# Nanobody design against a DUF4440 domain-containing protein

The target is a DUF4440 domain-containing protein from Sphingomonadales: MLAEDVVIFESGGVERGRAEYASHHLEADAAFTAAVTRKLVSRTDRMQGDMAWVMSVETVSGTYRTRVINSRLIETVILRRMKGQWRIMHIHWSSATING

The starting nanobody, numbered sequentially along its chain, is: QVQLVESGGGLVQPGGSLRLSCAASGFFAFIMNVAWFRQAPGKEREGVSWLFVLLGSTTYVDSVKDRFTISRHNANNTVYLQMNMLKPEDTAIYYCAAGISFLYLYQDHNYTYWGQGTQVTVSS

Co-folded model of the target and the binder:
């Protein structure tokens, strides 16, 4: 679950706090996720004390509306354990087109 | 690696209740979307209930709203599906699935990790 004070980076944008993230992403498009296939390429996690970080590489492919999607998605997630629960403190997403 | 194991299926009379469990091993169980899917004989697999990790939100297919509740136990990496007021049409193999994306994933082809399934039979 996102921390109240989470910071999210995506494509040069910054969102601060759970409420700002929710206002931009609650409308995650069911049509988009139905139109694309996501495949995990790699995921690495590390944990030290009450901190953890997860680094992921995925591919995303398909056609959404009129856009052809063929991309590598890179993600870093920072988590902190607070009162026995892991909370997401930071996410960074970036992508690049796969040229083959 | 994430492994998912369902349990709690069985035979129950109409109107009865069952609680399905999905036990997950591995760190990713805390940070993945989890969903229940079901497949009745001769039918396509369909989504039943979703737990979305980023906002902690839940949703349900219309046919089970107000009867089924998805929840997560904080301490043991277990997701539950409480099924109440069961009907013969709820008879199916129930699958727990986990998705590697933080987006709202509804369709089964976007879920990466799957349990083996647990049979639920509702018969008069």
């Amino acid at each position: 679950m996102l921390a109240e004070d989470v910071v999210i980076f995506e494509s040069g944008g910054v969102e601060r706090g759970r409420a700002e993230y929710a206002s931009h992403h609650l409308e995650a498009d069911a049509a988009f996720t139905a139109a694309v296939t996501r495949k995990l390429v790699s995921r690495t996690d590390r944990m030290q004390g009450d901190m953890a970080w997860v680094m992921s590489v995925e591919t995303v492919s398909g056609t959404y509306r009129t856009r052809v999607i063929n991309s590598r998605l890179i993600e870093t997630v920072i988590l902190r354990r607070m009162k026995g629960q892991w909370r997401i403190m930071h996410i960074h997403w970036s992508s690049a087109t796969i040229n083959g | 690696q994430v492994q998912l194991v369902e349990s709690g299926g069985g035979l129950v009379q109409p109107g009865g209740s069952l609680r399905l469990s999905c036990a997950a091993s591995g760190f990713f169980a805390f940070i993945m979307n989890v969903a229940w899917f079901r497949q009745a004989p001769g039918k396509e697999r369909e989504g039943v209930s979703w737990l979305f990790v980023l906002l902690g939100s839940t949703t349900y297919v219309d046919s089970v709203k107000d009867r089924f509740t998805i929840s997560r136990h904080n301490a043991n990496n277990t997701v539950y599906l409480q099924m109440n007021m069961l009907k013969p049409e709820d008879t199916a193999i129930y699958y727990c699935a986990a998705g590697i994306s933080f987006l709202y994933l509804y369709q089964d082809h976007n879920y990466t990790y799957w349990g083996q399934g647990t049979q639920v039979t509702v018969s008069s």

All structures and all shifts in binding described here come from computation, not experiment.

## 1. What does L55Y+S101Y+N110S do?

Predicted affinity falls relative to the starting nanobody, which remains the working design. The changes put tyrosines at binder position 55 in CDR2 and 101 in CDR3, and shorten the polar side chain at 110, also in CDR3. Neither version docks in a reliable orientation, so the decline cannot be traced to any contact or any one change.

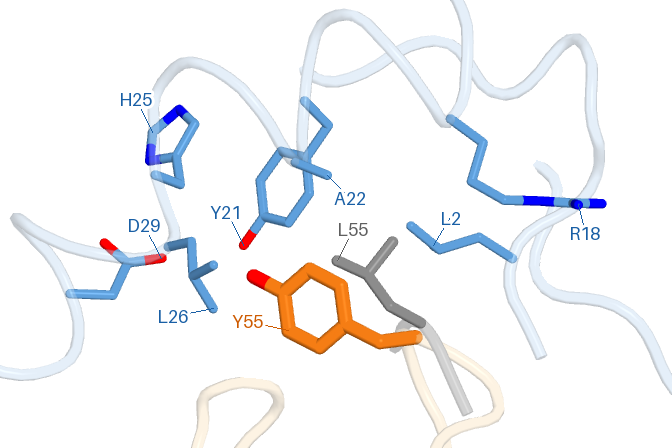
L55Y near target R18, Y21, A22 and L26, with the old side chain gray, the new one orange and target residues blue. Only one of the repeated predictions is pictured each time, with dashes for its possible hydrogen bonds; some don't hold up in repeat predictions, and the text doesn't count them.

## 2. How does F28T fare?

This change is predicted to impair binding and is dropped. It replaces a large aromatic ring in the binder's CDR1 with a small, polar, branched side chain. Losing nonpolar surface could matter, but the placement on the target is uncertain both before and after.

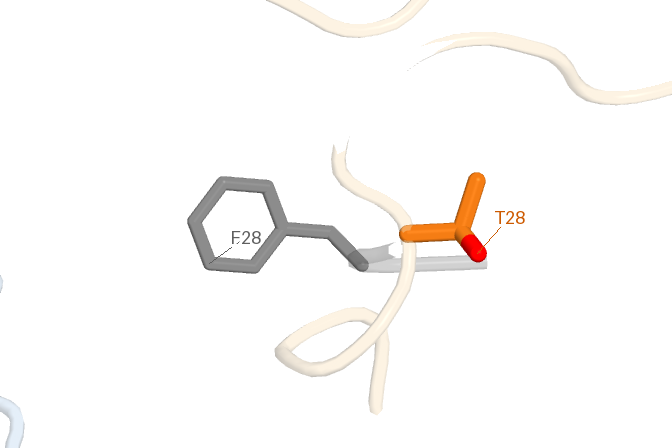
F28T with the old binder laid onto the new pose and no target residue close enough to be drawn.

## 3. What happens with I31F?

Predicted affinity stays about level, and the working design keeps I31. This CDR1 position remains hydrophobic while gaining a ring. The extra bulk seems to bring neither benefit nor harm, though there is still no dependable model of the complex.

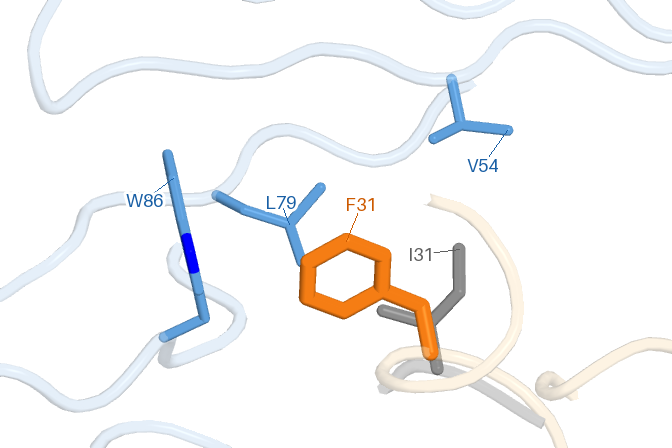
I31F with target V54, L79 and W86.

## 4. What is the effect of L54R?

Predicted affinity drops, so L54 stays. A hydrophobic leucine in the binder's CDR2 becomes a long, positively charged arginine. That would be costly if the side chain had to be buried, but both poses are too uncertain to show whether it is.

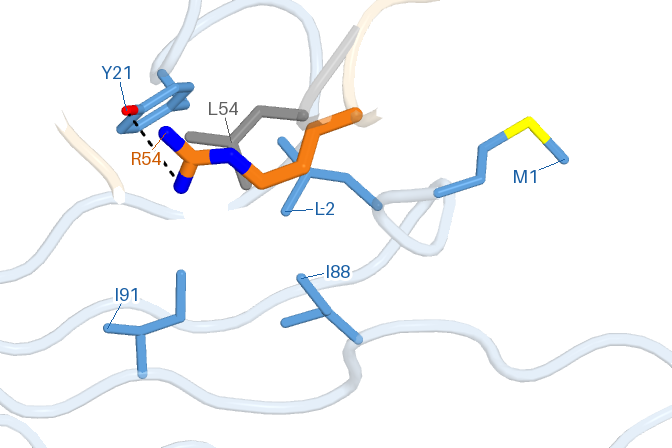
L54R with target M1, L2, Y21, I88 and I91.

## 5. Where does N33R+N110H lead?

The pair is predicted to impair binding and is set aside. Two binder asparagines give way to larger residues, arginine in CDR1 and histidine in CDR3. With no trustworthy pose for either design, their separate effects are unknown.

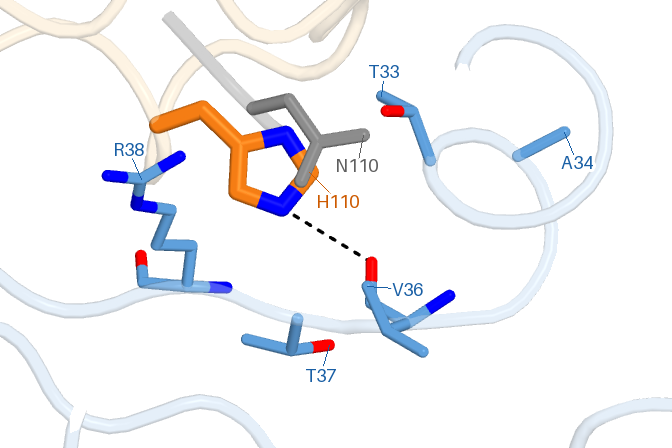
N110H with target T33, A34, V36, T37 and R38.

## 6. What does L103R+Y104P+N110H do?

The modelled interface improves, and this becomes the working design. All three changes lie in CDR3, and the nanobody now settles into an interpretable pose.

Binder R103 forms a salt bridge with target E10 and lies against target W93, although it also comes near the like charge of target R38. Arginine suits such a spot because its charged tip can pair with a carboxylate while the rest leans on an aromatic ring. Binder H110 rests against target R38 and hydrogen-bonds to its backbone. Binder P104 only grazes target Y21, so any benefit may come from stiffening the loop.

No change can take the credit alone. N110H was also present in round 5, where predicted affinity fell.

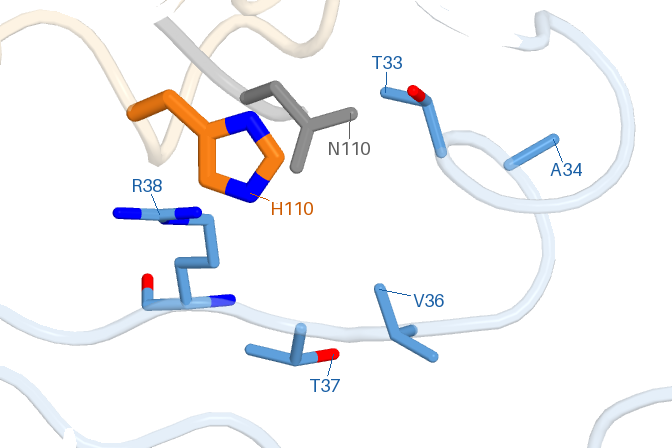
N110H alongside target T33, A34, V36, T37 and R38.

## 7. How does T112Y fare?

Predicted affinity rises, and Y112 joins the working design. The threonine at this CDR3 position had no lasting contact with the target. The tyrosine lies against target K39 and L40, with hydrogen bonds to the backbone of target R38, K39 and L40 and to target E58.

Tyrosine offers longer reach, a broad ring and a hydroxyl, which plausibly suits a strand presenting both side chains and available backbone groups. The gain comes even though binder F27 loses touch with target A52.

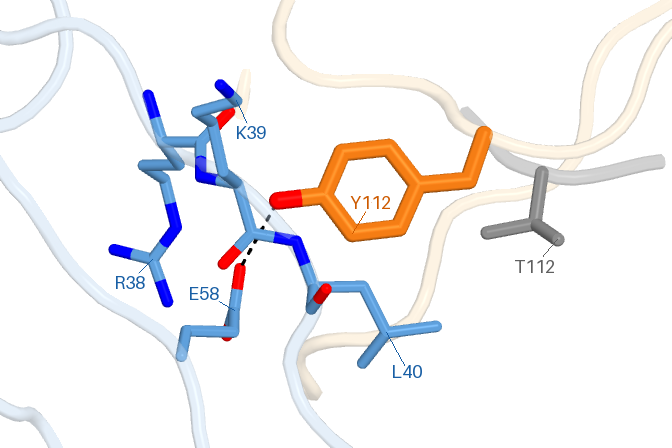
T112Y with target R38, K39, L40 and E58.

## 8. What happens with V53L+L54D?

The modelled interface deteriorates sharply, and both CDR2 changes are discarded. The backbone hydrogen bonds from binder 53 to target M1 and from binder 54 to target L2 survive. Binder L54, however, nestled among target L2, Y21 and W93. The aspartate still meets L2 and Y21, and hydrogen-bonds to Y21, but no longer reaches W93. Binder F30 also leaves target W86.

The new hydrogen bond probably cannot repay the cost of putting a charge in these hydrophobic surroundings. That fits the decline with L54R in round 4, though V53L may contribute here.

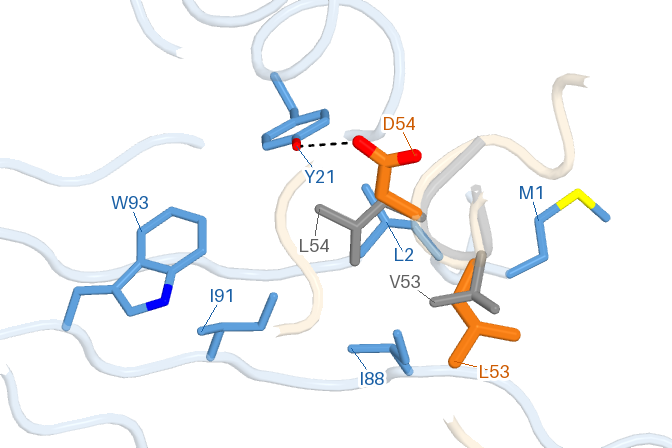
V53L+L54D with target M1, L2, Y21, I88, I91 and W93.

## 9. What is the effect of F27P+F28I+F102Y?

Predicted affinity falls steeply, and the working design stands. In CDR1, binder F27 had no persistent contact, while F28 touched target A52. In CDR3, binder F102 sat against target V54, E75, V77 and I88, its backbone hydrogen-bonded to E75.

The variant has no reliable pose. Removing two rings and introducing a proline could reshape CDR1, but this round cannot separate that from the hydroxyl added at 102.

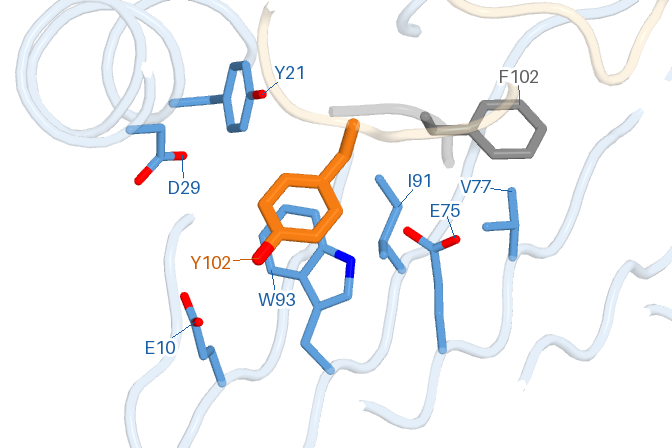
F102Y with target E10, Y21, D29, E75, V77, I91 and W93.

## 10. Where does L105G+H109S lead?

These CDR3 changes are predicted to improve binding, and both enter the working design. Binder L105 leaned on target T33 and R38, which the glycine only brushes. Binder S109 keeps the histidine's contact with target T37 and adds a hydrogen bond to the backbone of target R38.

Their neighbors adjust too. The backbone of binder P104 hydrogen-bonds to target R38, binder Y106 meets target T33, and binder Q107 bonds to the backbone of target V36. Binder H110 gives up a bond to the backbone of target T33. The smaller residues may let the loop fit more closely where the target's helix gives way to a strand, although neither change is tested alone.

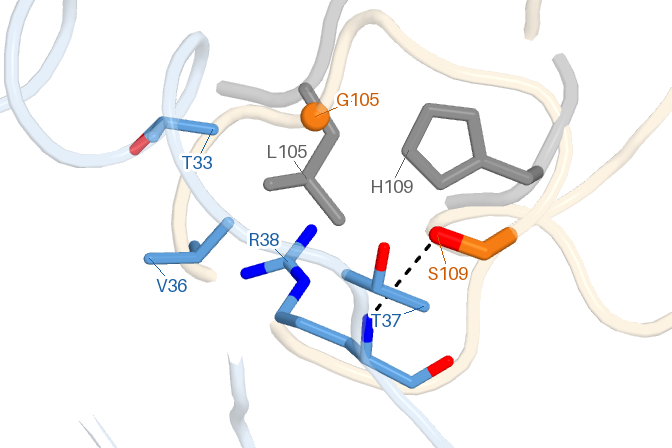
L105G+H109S with target T33, V36, T37 and R38.

## 11. What does F102W+S109L do?

Predicted affinity drops a long way, so neither CDR3 change is kept. Binder W102 contacts target L73 and W93, abandoning the phenylalanine's place among target V54, E75, V77 and I88 and its backbone bond to E75. Binder L109 still touches target T37 but loses the serine's bond to the R38 backbone. Elsewhere, binder L55 leaves target R18, binder Y106 leaves target A30, and binder P104 loses its bond to target R38.

Tryptophan may be too large for the original site, and leucine has no hydroxyl to offer. Either could unsettle the loop.

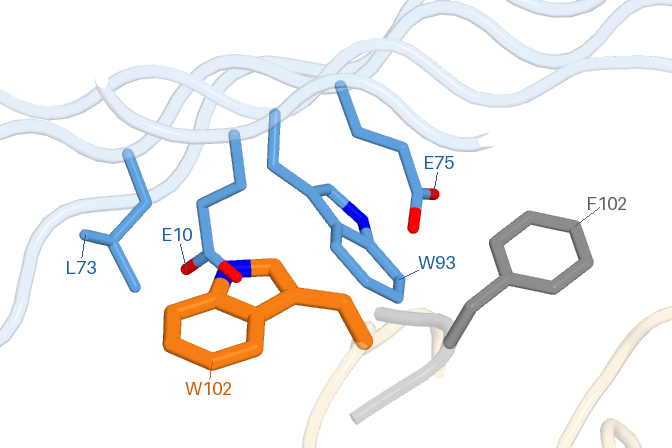
F102W with target E10, L73, E75 and W93, the old binder laid onto the new pose.

## 12. How does I100V+F102Y fare?

Predicted affinity is essentially unchanged, and the working design keeps I100 and F102 in CDR3. Binder V100 maintains the isoleucine's contact with target L40 and also touches target R43. Binder Y102 preserves the phenylalanine's contacts with target V54, E75, V77 and I88, including the backbone hydrogen bond.

The site can evidently hold a tyrosine in this setting. That points suspicion for round 9 toward its CDR1 changes, although the rest of the binder differed then.

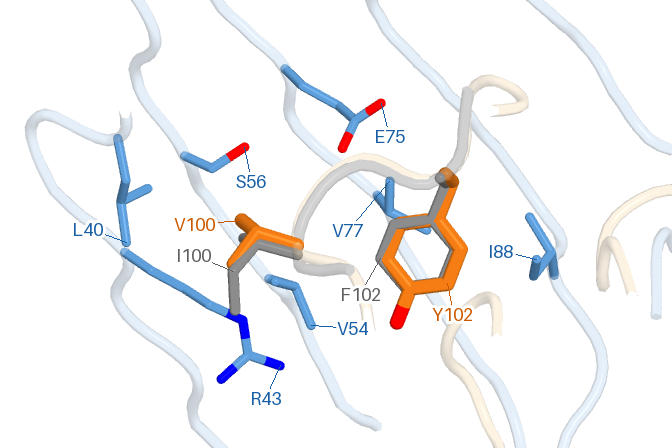
I100V+F102Y with target L40, R43, V54, S56, E75, V77 and I88.

## 13. What happens with F30M+S101R+R103M?

The modelled interface deteriorates greatly, and all three changes are dropped. In CDR1, binder M30 scarcely reaches target W86, where the phenylalanine made firm contact. In CDR3, binder R101 loses the serine's hydrogen bond to target E58 and only skims target E75 and W93. Uncharged binder M103 gives up the salt bridge to target E10 and moves to target D29 and F32, its backbone bonding to target R38.

Binder F102 also shifts toward target W93, losing V54, I88 and its bond to E75. New contacts from binder H110 and Y112 apparently do not compensate. Moving the positive charge along the loop fails to recreate its pairing, though the blame cannot be divided among the changes.

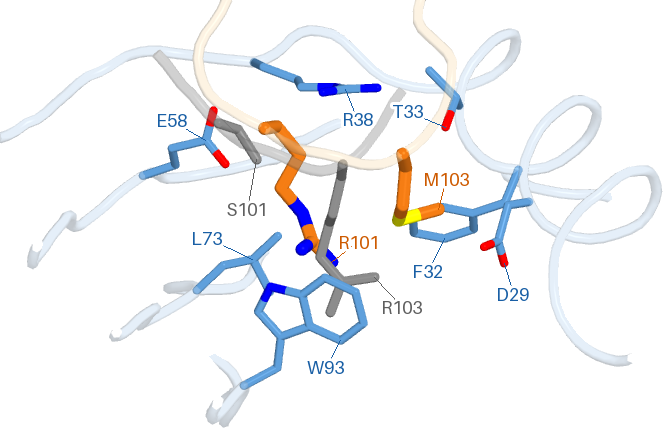
S101R+R103M with target D29, F32, T33, R38, E58, L73 and W93.

## 14. What is the effect of I100V?

This change is predicted to impair binding severely, so I100 remains. Binder V100, shorter by one carbon, still touches target L40 and adds contact with target R43, including a hydrogen bond from its own backbone. Farther away, binder F30 gains target M47, A52 and V54, while binder V53 loses its backbone bond to target M1 and binder L54 loses target W93.

The nanobody may be shifting at the expense of CDR2. Yet the same valine comes at no net cost alongside F102Y in round 12. The tyrosine may compensate, but the contacts do not explain how.

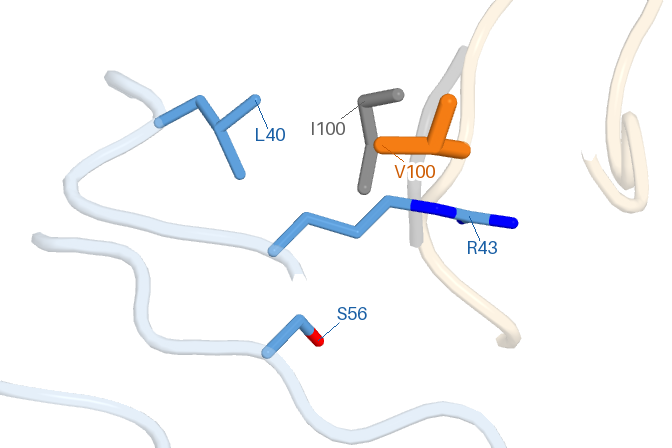
I100V with target L40, R43 and S56.

## 15. Where does F28T+I100V lead?

Predicted affinity falls sharply, and the pair is discarded. Binder F28 covered target D45, A52 and V54, whereas the threonine makes no stable contact. Binder V100 trades target L40 for R43. Binder A29 and F30 find new contacts, but CDR2 loses its backbone bonds to target M1 and L2 and its contact with target W93.

Threonine seems too small to replace the ring, consistent with round 2. Still, I100V alone already produces a large decline, so the share due to F28T is unclear.

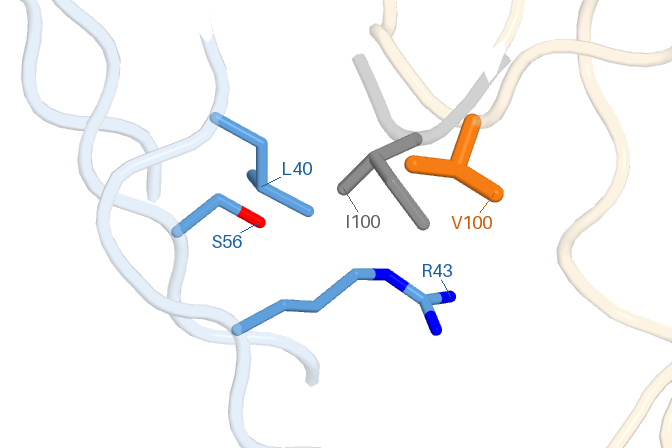
I100V alongside target L40, R43 and S56.

## 16. What does F28T+N33R do?

The modelled interface deteriorates badly, and the working design is retained. Before these CDR1 changes, binder F28 lay against target D45, A52 and V54, while binder N33 had no consistent contact. Afterward, the nanobody cannot be placed with confidence. Every variant containing F28T or N33R has lower predicted affinity, but only F28T has been tried alone.

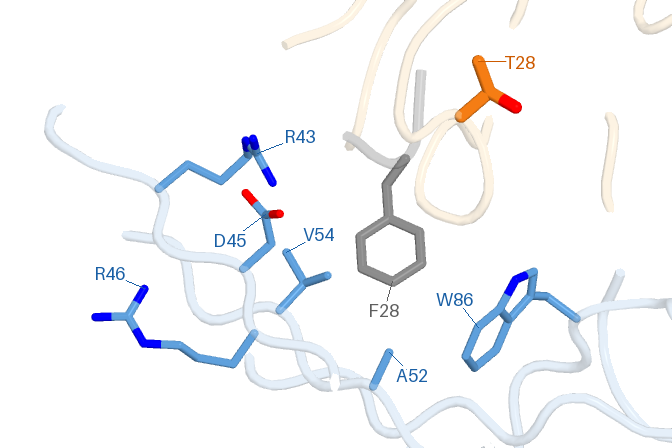
F28T with target R43, D45, R46, A52, V54 and W86.

## What the predictions favor

The best design is the one from round 10, carrying L103R+Y104P+L105G+H109S+N110H+T112Y, all in CDR3. Its predicted binding is far better than that of the start, and its modelled interface is moderately confident.

Its sequence is: QVQLVESGGGLVQPGGSLRLSCAASGFFAFIMNVAWFRQAPGKEREGVSWLFVLLGSTTYVDSVKDRFTISRHNANNTVYLQMNMLKPEDTAIYYCAAGISFRPGYQDSHYYYWGQGTQVTVSS

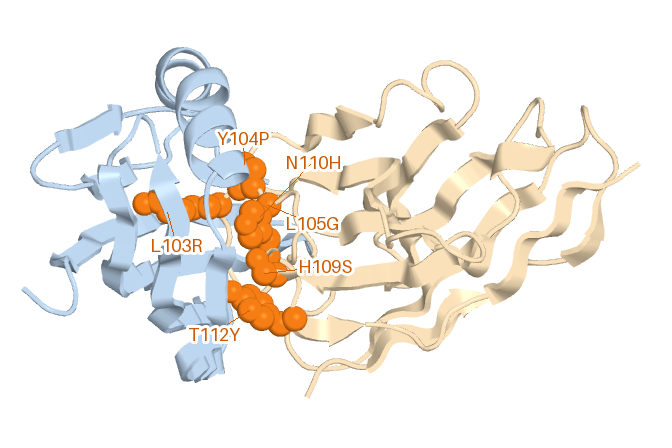
The whole final complex, with the target pale blue, the binder pale orange and side chains that differ from the start as orange spheres.

In CDR1, the predictions favor hydrophobic side chains against the target's strands. Binder F27 meets target M47, binder F28 covers target D45, A52 and V54, and binder F30 and I31 lie against target W86. In CDR2, they favor backbone pairing with target M1 and L2, with binder L54 among target L2, Y21 and W93 and binder L55 along the target helix from R18 to L26.

CDR3 needs a mixture. The models favor binder isoleucine at 100 by target L40, serine at 101 for target E58, a phenylalanine-sized ring at 102 by target V54, V77 and I88, and arginine at 103 for target E10. Proline at 104 and glycine at 105 may help shape the loop. Binder Y106 rests on target A30 and T33, while binder Q107, S109 and H110 hydrogen-bond to the target backbone between A34 and R38. Tyrosine at 112 helps in its own right, though in the final model it retains only its contact with target L40.

The predictions argue against charge at binder 54, loss of the ring at 28, and valine at 100 without F102Y. With less certainty, since these changes come only in combinations, they also disfavor tryptophan at 102, leucine at 109, arginine at 33 or 101, and giving up the salt bridge at 103.